A minibinder for Vanrija 2',3'-cyclic-nucleotide 3'-phosphodiesterase

The target, the phosphodiesterase or one domain of it, has this sequence: MGKALEGHCLWLVPTADEVTRLQSLIDTLASQEASAPTFHPHITLLHPLGKESTSPPQAITSTLEAAVAQFNKARGATGPIKLTLDKPVAGEKYFQSVLTPVDESGDKSVALRQLRTAVEDAFDERPAVFYPHLSLLYGDLSHERRLELVAEAEKQLEFPREVVVEDAVVVDINGTAPEWKIVARVKL

The starting binder, 65 residues long, has this sequence: FDEDYEYMLKLINYYEKDDEENYYIIYLLYLPNGEWKGYIEEDGEIEELSDEDTQEYLEEILHQI

Structure prediction before any mutation:
């Protein structure tokens, strides 16, 4: 029981040390659920609504580079951004069975929102909802089971936790989650 | 599809039936008038989704993966 998509999307990925720790957590939770897929830790920046779904990765990458340039101009800086992953929660969706929301309180998500605006403008796509998060588990599970896995996640890693993001990435999302792959990186 | 659309989202849902893997495909078309129209395809048959079902699939896909 899985879900497959087509096309490309844009992610933010934590730096190497944090991605390794988050990958280990994702793998641990998936090992406790027979139907749960593994996947790369990420925060989705933009799901292309289909306009660029069949574009070559080079074209998508060029547009993302323009968006990052505009983002850096708007914020008056270059380089990595910091995000805070809040404590894990049980969600209600297949792709958000157990997830960590990005903390948007105060000034903590200003850079993220500026980056999201820049990519929306560059790709000319305006999805109605932006809920930044990093999923830990995909699956159609009971609410009770999701809460048990939230507790397991909190035993393995301490939350809330800061992550550093150095790249925005282009992702080929053809197929199910284990088949998704990063095809380009653009430094912030 | 017969409709004039600007772009399309596609979701393939796999499920198990009689110990075999089966699937159906959801198509969500973004129309020039700004509305969405959904279709489901299974076993080569295509049917139009209700407005309610179209919105449910849109929310699933658009709530970021």
């Amino acid at each position: 029981m899985g879900k497959a998509l087509e096309g490309h999307c844009l992610w933010l990925v934590p730096t190497a040390d944090e991605v390794t720790r988050l990958q280990s957590l994702i793998d641990t939770l998936a090992s406790q659920e027979a139907s749960a897929p593994t996947f790369h830790p990420h925060i989705t920046l933009l799901h292309p609504l289909g306009k660029e779904s069949t574009s070559p990765p080079q074209a998508i990458t060029s547009t993302l580079e323009a968006a990052v340039a505009q983002f850096n101009k708007a914020r008056g800086a270059t380089g990595p951004i910091k995000l805070t992953l809040d404590k894990p929660v049980a969600g209600e969706k297949y792709f958000q069975s157990v997830l960590t929301p990005v903390d948007e309180s105060g000034d903590k998500s200003v850079a993220l929102r500026q980056l999201r605006t820049a990519v929306e403008d560059a790709f000319d796509e305006r999805p109605a909802v932006f809920y930044p998060h990093l999923s830990l588990l995909y699956g159609d599970l009971s609410h009770e089971r999701r809460l048990e896995l939230v507790a397991e996640a909190e035993k393995q890693l301490e939350f809330p936790r800061e992550v550093v993001v150095e790249d925005a990435v282009v992702v080929d999302i053809n197929g199910t989650a284990p088949e998704w792959k990063i095809v380009a990186r653009v430094k912030l | 599809f017969d409709e004039d659309y600007e772009y399309m989202l596609k979701l393939i849902n796999y499920y198990e039936k009689d110990d075999e893997e089966n699937y159906y495909i959801i198509y969500l078309l973004y129309l020039p008038n700004g509305e969405w129209k959904g279709y489901i395809e299974e076993d080569g048959e295509i049917e139009e989704l209700s407005d309610e079902d179209t919105q449910e699939y849109l929310e699933e896909i658009l709530h970021q993966i």

The binder's first strand pairs with a strand near the target's N-terminus, with backbone hydrogen bonds from binder Ile12 to target Ala4 and from binder Tyr14 to target Gly2. The binder's helix lies against target Lys3, Leu49 and Val129, and its last residue, Ile65, sits among target Leu5, Phe95 and Trp180. All structures and binding outcomes here are computed, with no affinity measurements behind them. Each candidate carries substitutions in the binder and is compared with the parent, the best design so far.

Candidate 1. L11K+I65R gives a large predicted loss. In the parent, strand residue Leu11 rests against target Lys3 and Leu5, while Ile65 contacts target Leu5, Phe95 and Trp180. The candidate cannot be placed reliably on the target. Positive charge probably suits these largely nonpolar surroundings poorly, although either substitution could be responsible.

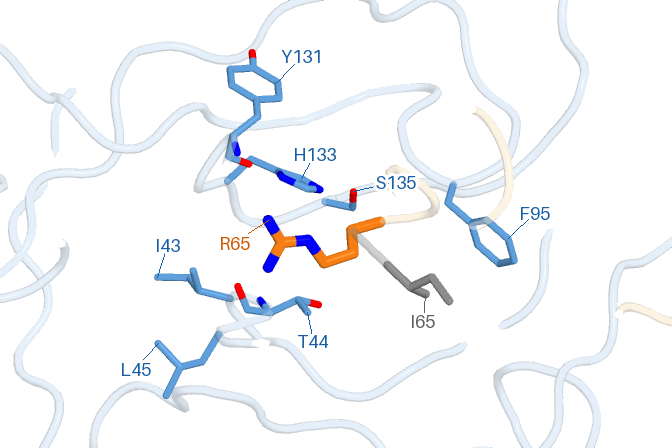
I65R is overlaid on the parent's pose near target Thr44, Phe95 and His133, with the old side chain gray, the new one orange and target residues blue. Only one of the repeated predictions is pictured each time, with dashes for its possible hydrogen bonds; the discussion ignores those that don't recur across predictions.

Candidate 2. K10I+I65N is a far poorer predicted binder. Isoleucine cannot keep the salt bridge from strand residue Lys10 to target Glu6, and asparagine puts a polar amide where Ile65 meets nonpolar side chains. No dependable binding geometry emerges, and the two effects cannot be separated.

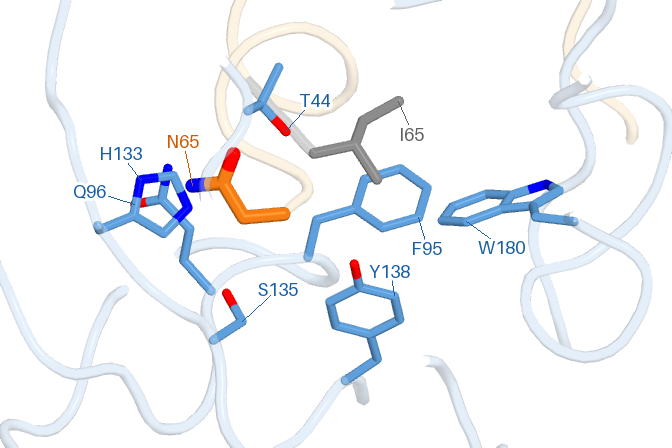
I65N is overlaid on the parent's pose near target Thr44, Phe95 and Trp180.

Candidate 3. With E60Q, predicted binding is essentially unchanged. Helix residue Glu60 forms a salt bridge with target Lys3; glutamine replaces it with a hydrogen bond and also touches target Phe95. A neutral partner for the lysine appears sufficient, but the parent is retained.

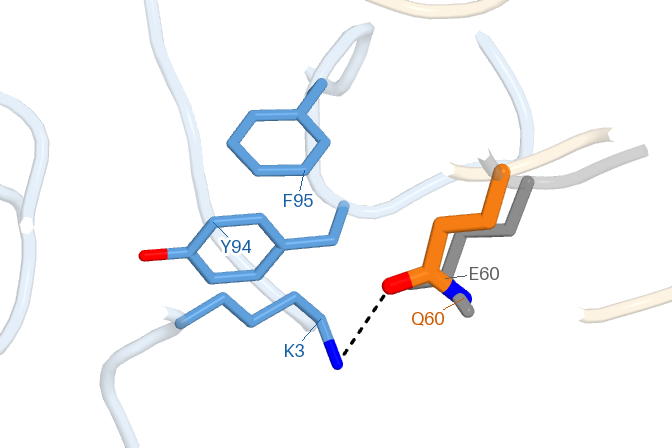
E60Q is shown with target Lys3, Tyr94 and Phe95.

Candidate 4. L11Y is predicted to bind more weakly. Tyrosine keeps the contact with target Leu5 but loses the one with target Lys3. The compact, branched leucine probably fits between these side chains better than a rigid aromatic ring does.

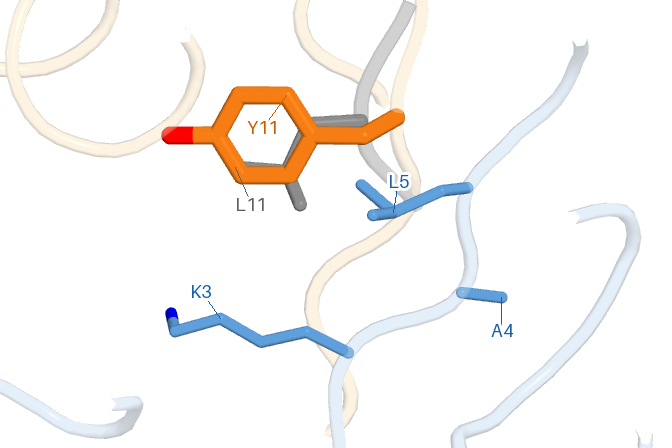
L11Y is shown beside target Lys3, Ala4 and Leu5.

Candidate 5. K10R+I65L scores about level with the parent, which stays. Arg10 preserves the salt bridge to target Glu6. Leu65 keeps the backbone hydrogen bond to target His42 but gives up the contacts with target Leu5, Phe95 and Trp180. The contacts do not explain why this costs so little.

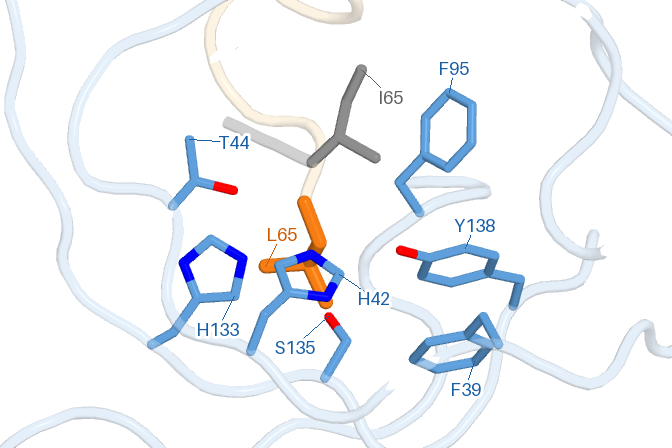
I65L is shown with target His42, Thr44, Phe95 and His133.

Candidate 6. Y14Q reduces predicted binding. The backbone hydrogen bond to target Gly2 survives, but glutamine does not lie against that residue as tyrosine does. Glycine leaves its backbone exposed, and the tyrosine ring seems well shaped to cover it.

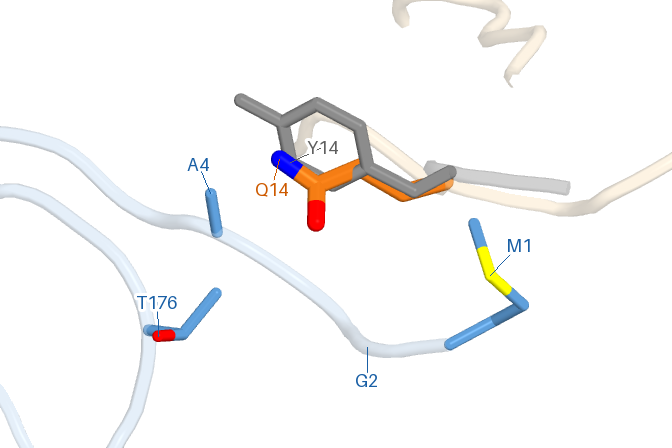
Y14Q is shown near target Met1, Gly2 and Thr176.

Candidate 7. I12D+L62R is much inferior by the score. The parent's Ile12 pairs with target Ala4, and its helix residue Leu62 touches target Leu49. The model finds no trustworthy placement for the candidate. Aspartate is a poor strand former and arginine brings bulk and charge to the helix face, so either might disturb the interface.

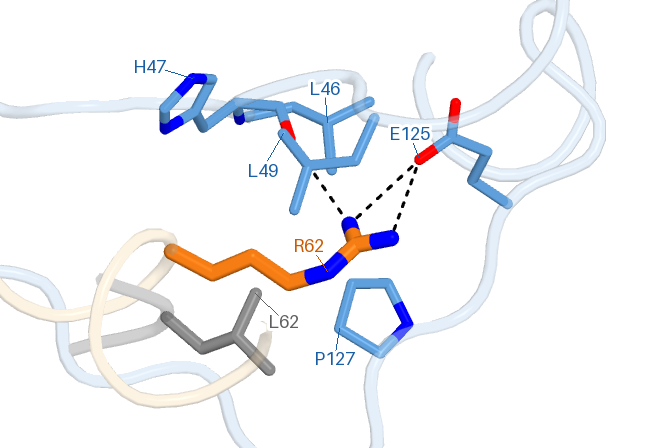
L62R is shown with target His47, Leu49, Glu125 and Pro127.

Candidate 8. L11R+E60R is predicted to bind far more weakly. Both original residues contact target Lys3, Glu60 through a salt bridge. The candidate's position on the target is uncertain, but arginines on either side of that lysine would be expected to repel it.

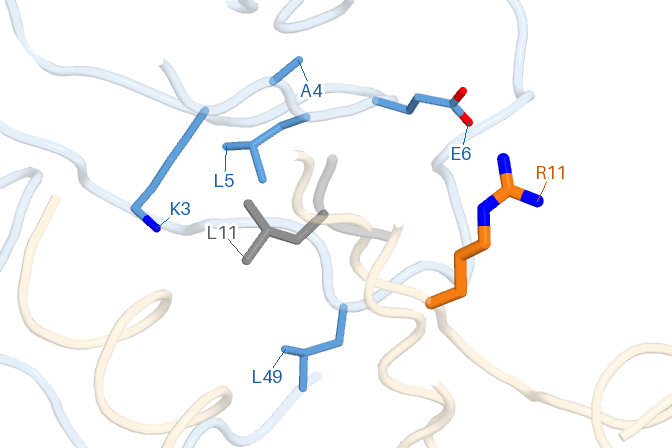
L11R is overlaid on the parent's pose beside target Lys3, Leu5 and Glu6.

Candidate 9. I12T+H63Q brings a predicted gain and becomes the parent. Threonine, which like isoleucine is β-branched and suits a strand, keeps the backbone bond to target Ala4. In the helix, Gln63 touches target Val129 just as histidine does. Elsewhere, binder Ile61 gains a contact with target Pro48, and binder Tyr7 loses one with target Leu49. The same exchange occurs in candidate 3 without benefit, so the contacts leave the gain unexplained, and neither substitution can be credited alone.

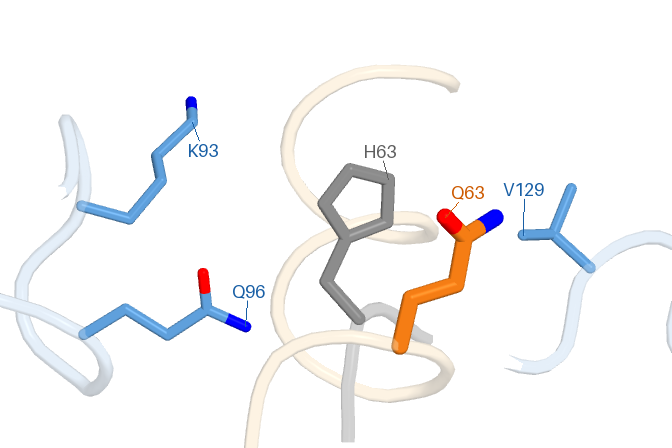
H63Q is shown with target Lys93, Gln96 and Val129.

Candidate 10. Y14W+E16Q is a poorer predicted binder. Trp14 retains the backbone bond to target Gly2 but, like glutamine earlier, loses the close fit against it. Farther along the strand, Gln16 lacks the contact that Glu16 makes with target Met1. Both losses may contribute, and a larger ring at position 14 does not appear to reproduce the fit of tyrosine.

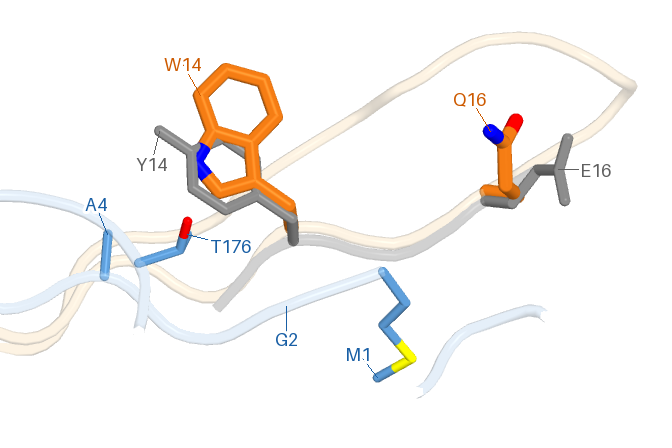
Y14W+E16Q is shown near target Met1, Gly2 and Thr176.

Candidate 11. Predicted binding is reduced by E60Y+I65T. Tyr60 trades the salt bridge with target Lys3 for a hydrogen bond and reaches target Tyr94. Thr65 keeps the backbone bonds that the parent makes to target His42 and Thr44 and adds a hydrogen bond to target His47, but leaves target Leu5 and Trp180. Binder Leu11 also loses touch with target Lys3, as does binder Gln64 with target Gln96. The new interactions apparently fail to offset these combined losses.

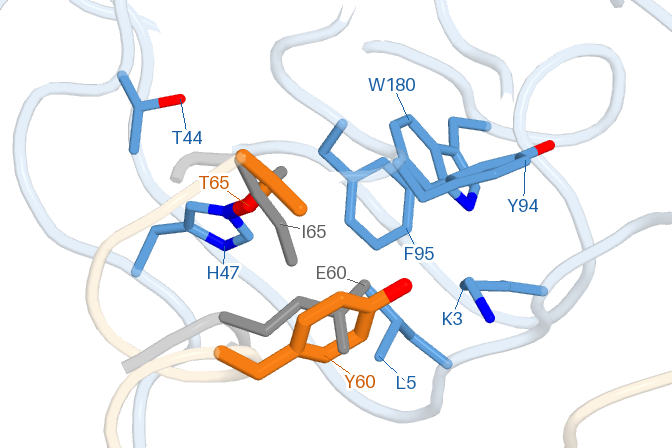
E60Y+I65T is shown with target Lys3, His47, Tyr94, Phe95 and Trp180.

Candidate 12. Y23H makes no appreciable difference to predicted binding, and the parent stays. Position 23 lies on the binder's second strand, where neither tyrosine nor histidine makes a lasting contact with the target.

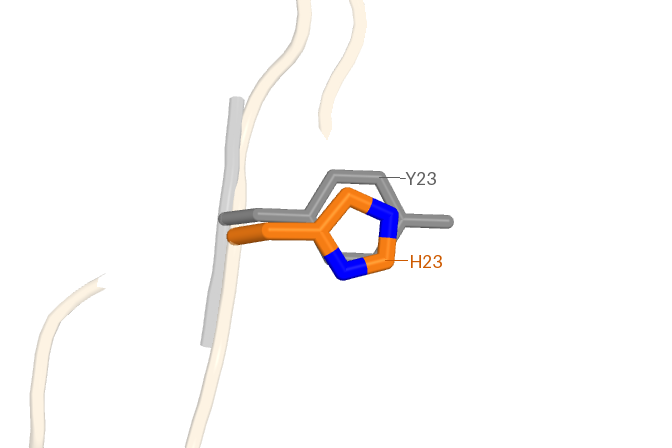
Y23H is shown with no target residue close enough to draw.

Candidate 13. L62Q is superior by the score and is carried forward. Leu62 touches target His47 in this parent, and glutamine does the same, so the contacts offer no explanation. A neutral amide may suit this part of the helix surface better than a hydrocarbon side chain.

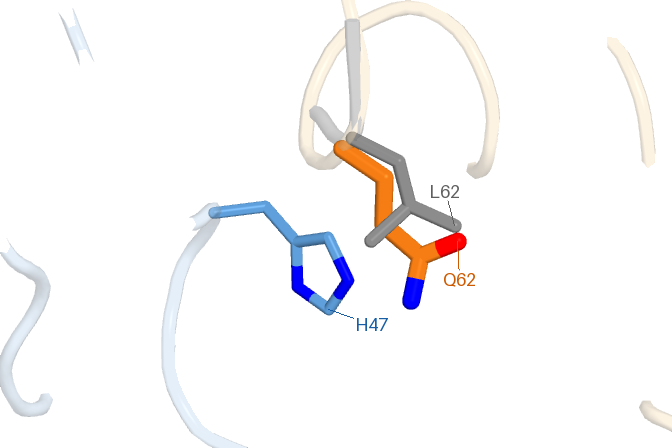
L62Q is shown beside target His47.

Candidate 14. Y14P+E56D produces a large predicted loss, with no reliable model of the complex. Proline lacks a backbone NH and distorts strands, so it probably disrupts the pairing of position 14 with target Gly2. Helix residue Glu56 has no persistent target contact, though an effect of aspartate on the helix cannot be excluded.

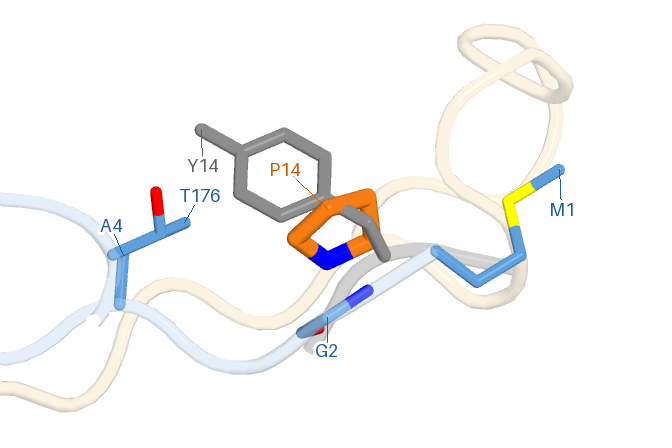
Y14P is overlaid on the parent's pose near target Met1, Gly2 and Ala4.

Candidate 15. Q64G+I65P is predicted to bind more tightly and becomes the parent. In the terminal loop, Gly64 keeps a backbone bond to target Gln96, while giving up the bond to target His133 and the packing against target Lys93 and Gln96. Pro65 preserves the contacts of isoleucine, extends them to target His47 and Ile173, and adds a backbone hydrogen bond to target Trp11. Flexible glycine may let the compact proline ring settle into this pocket, although the pair is only tested together. Elsewhere, binder Glu6 gains a salt bridge to target Lys51 and binder Tyr7 a hydrogen bond to target Glu125, while binder Glu60 and Ile61 shed some packing.

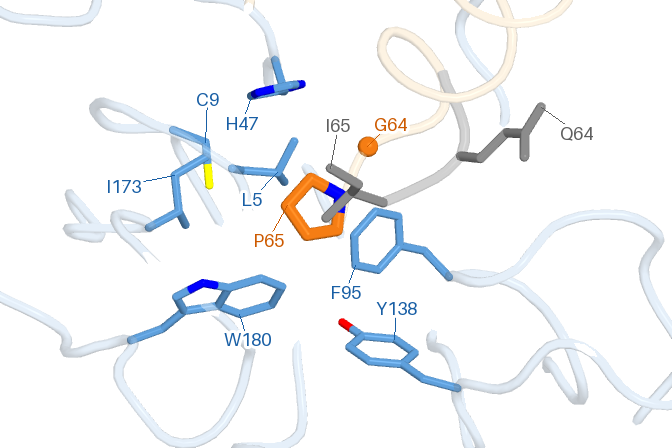
Q64G+I65P is shown with target Leu5, His47, Phe95, Ile173 and Trp180.

Candidate 16. I61Q is a poorer predicted binder. The new helix residue keeps the backbone bond to target His47, but its packing shifts from that histidine to target Leu49. Binder Tyr7 and Leu9 also engage Leu49, while the links from binder Tyr7 to target Glu125 and from binder Leu9 to target Pro48 disappear. Isoleucine may hold this part of the interface in a more favorable arrangement.

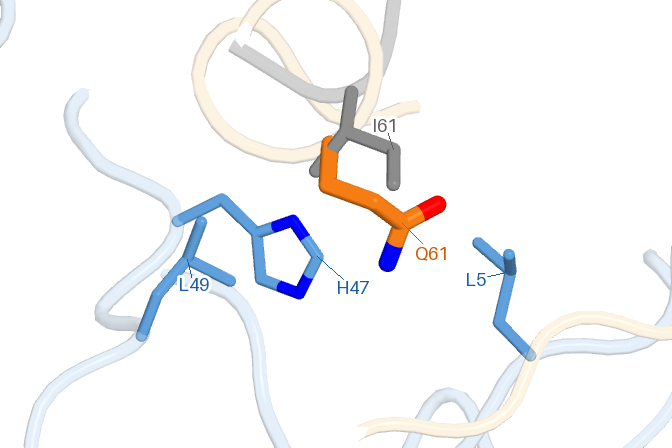
I61Q is shown with target Leu5, His47 and Leu49.

Candidate 17. With T12V+E60K, predicted binding is greatly reduced. Val12 keeps the backbone bond to target Ala4 and adds packing against it. Lys60 loses the contacts with target Lys3 and Lys93, including the salt bridge, and only grazes target Phe95. The binder's links to target Lys51 and Glu125 also break, although binder Gln63 gains a backbone bond to target Gln96. Repulsion between the lysines is the likeliest cause, but the valine is not tested alone.

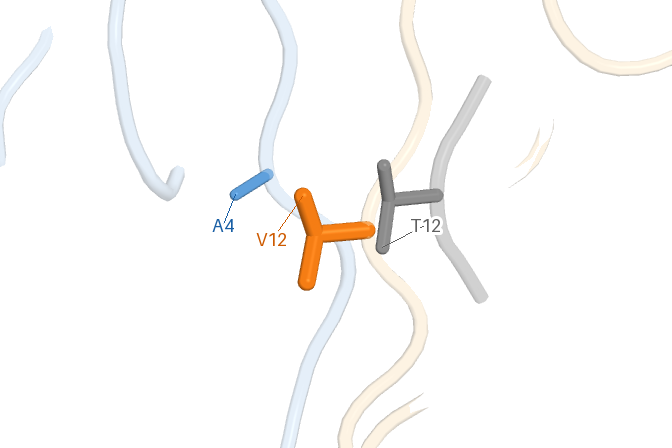
T12V is shown beside target Ala4.

The best design is candidate 15, which carries I12T+L62Q+H63Q+Q64G+I65P and is a far better predicted binder than the starting design, with a confidently modelled interface.

Its sequence is: FDEDYEYMLKLTNYYEKDDEENYYIIYLLYLPNGEWKGYIEEDGEIEELSDEDTQEYLEEIQQGP

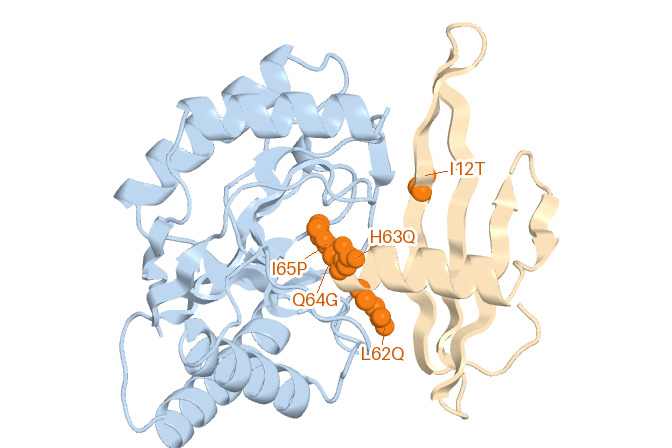
The final complex is shown with the target pale blue, the binder pale orange and the side chains that differ from the start as orange spheres.

For this target, the predictions favor a binder strand paired with target Gly2 and Ala4. Along that strand they favor leucine at position 11 against target Lys3 and Leu5, a strand-forming residue such as threonine at 12, and tyrosine at 14. Binder Glu6 and Tyr7 add polar links to target Lys51 and Glu125.

On the helix, the predictions favor glutamate or glutamine at 60 to meet target Lys3, and isoleucine at 61 against target His47. Glutamine suits positions 62 and 63: in the final model, Gln62 hydrogen-bonds to the backbone of target Ala128 and Val129, and Gln63 to target Gln96. The preferred ending is Gly64 followed by Pro65, which sits among the target's nonpolar side chains and bonds through its backbone to target Trp11, His42 and Thr44.

The predictions disfavor tyrosine at 11 and glutamine at 14 or 61. On the less direct evidence of paired substitutions, they also argue against positive charge at 11 or 60, aspartate at 12, proline or tryptophan at 14, arginine at 62, and polar or charged side chains at 65.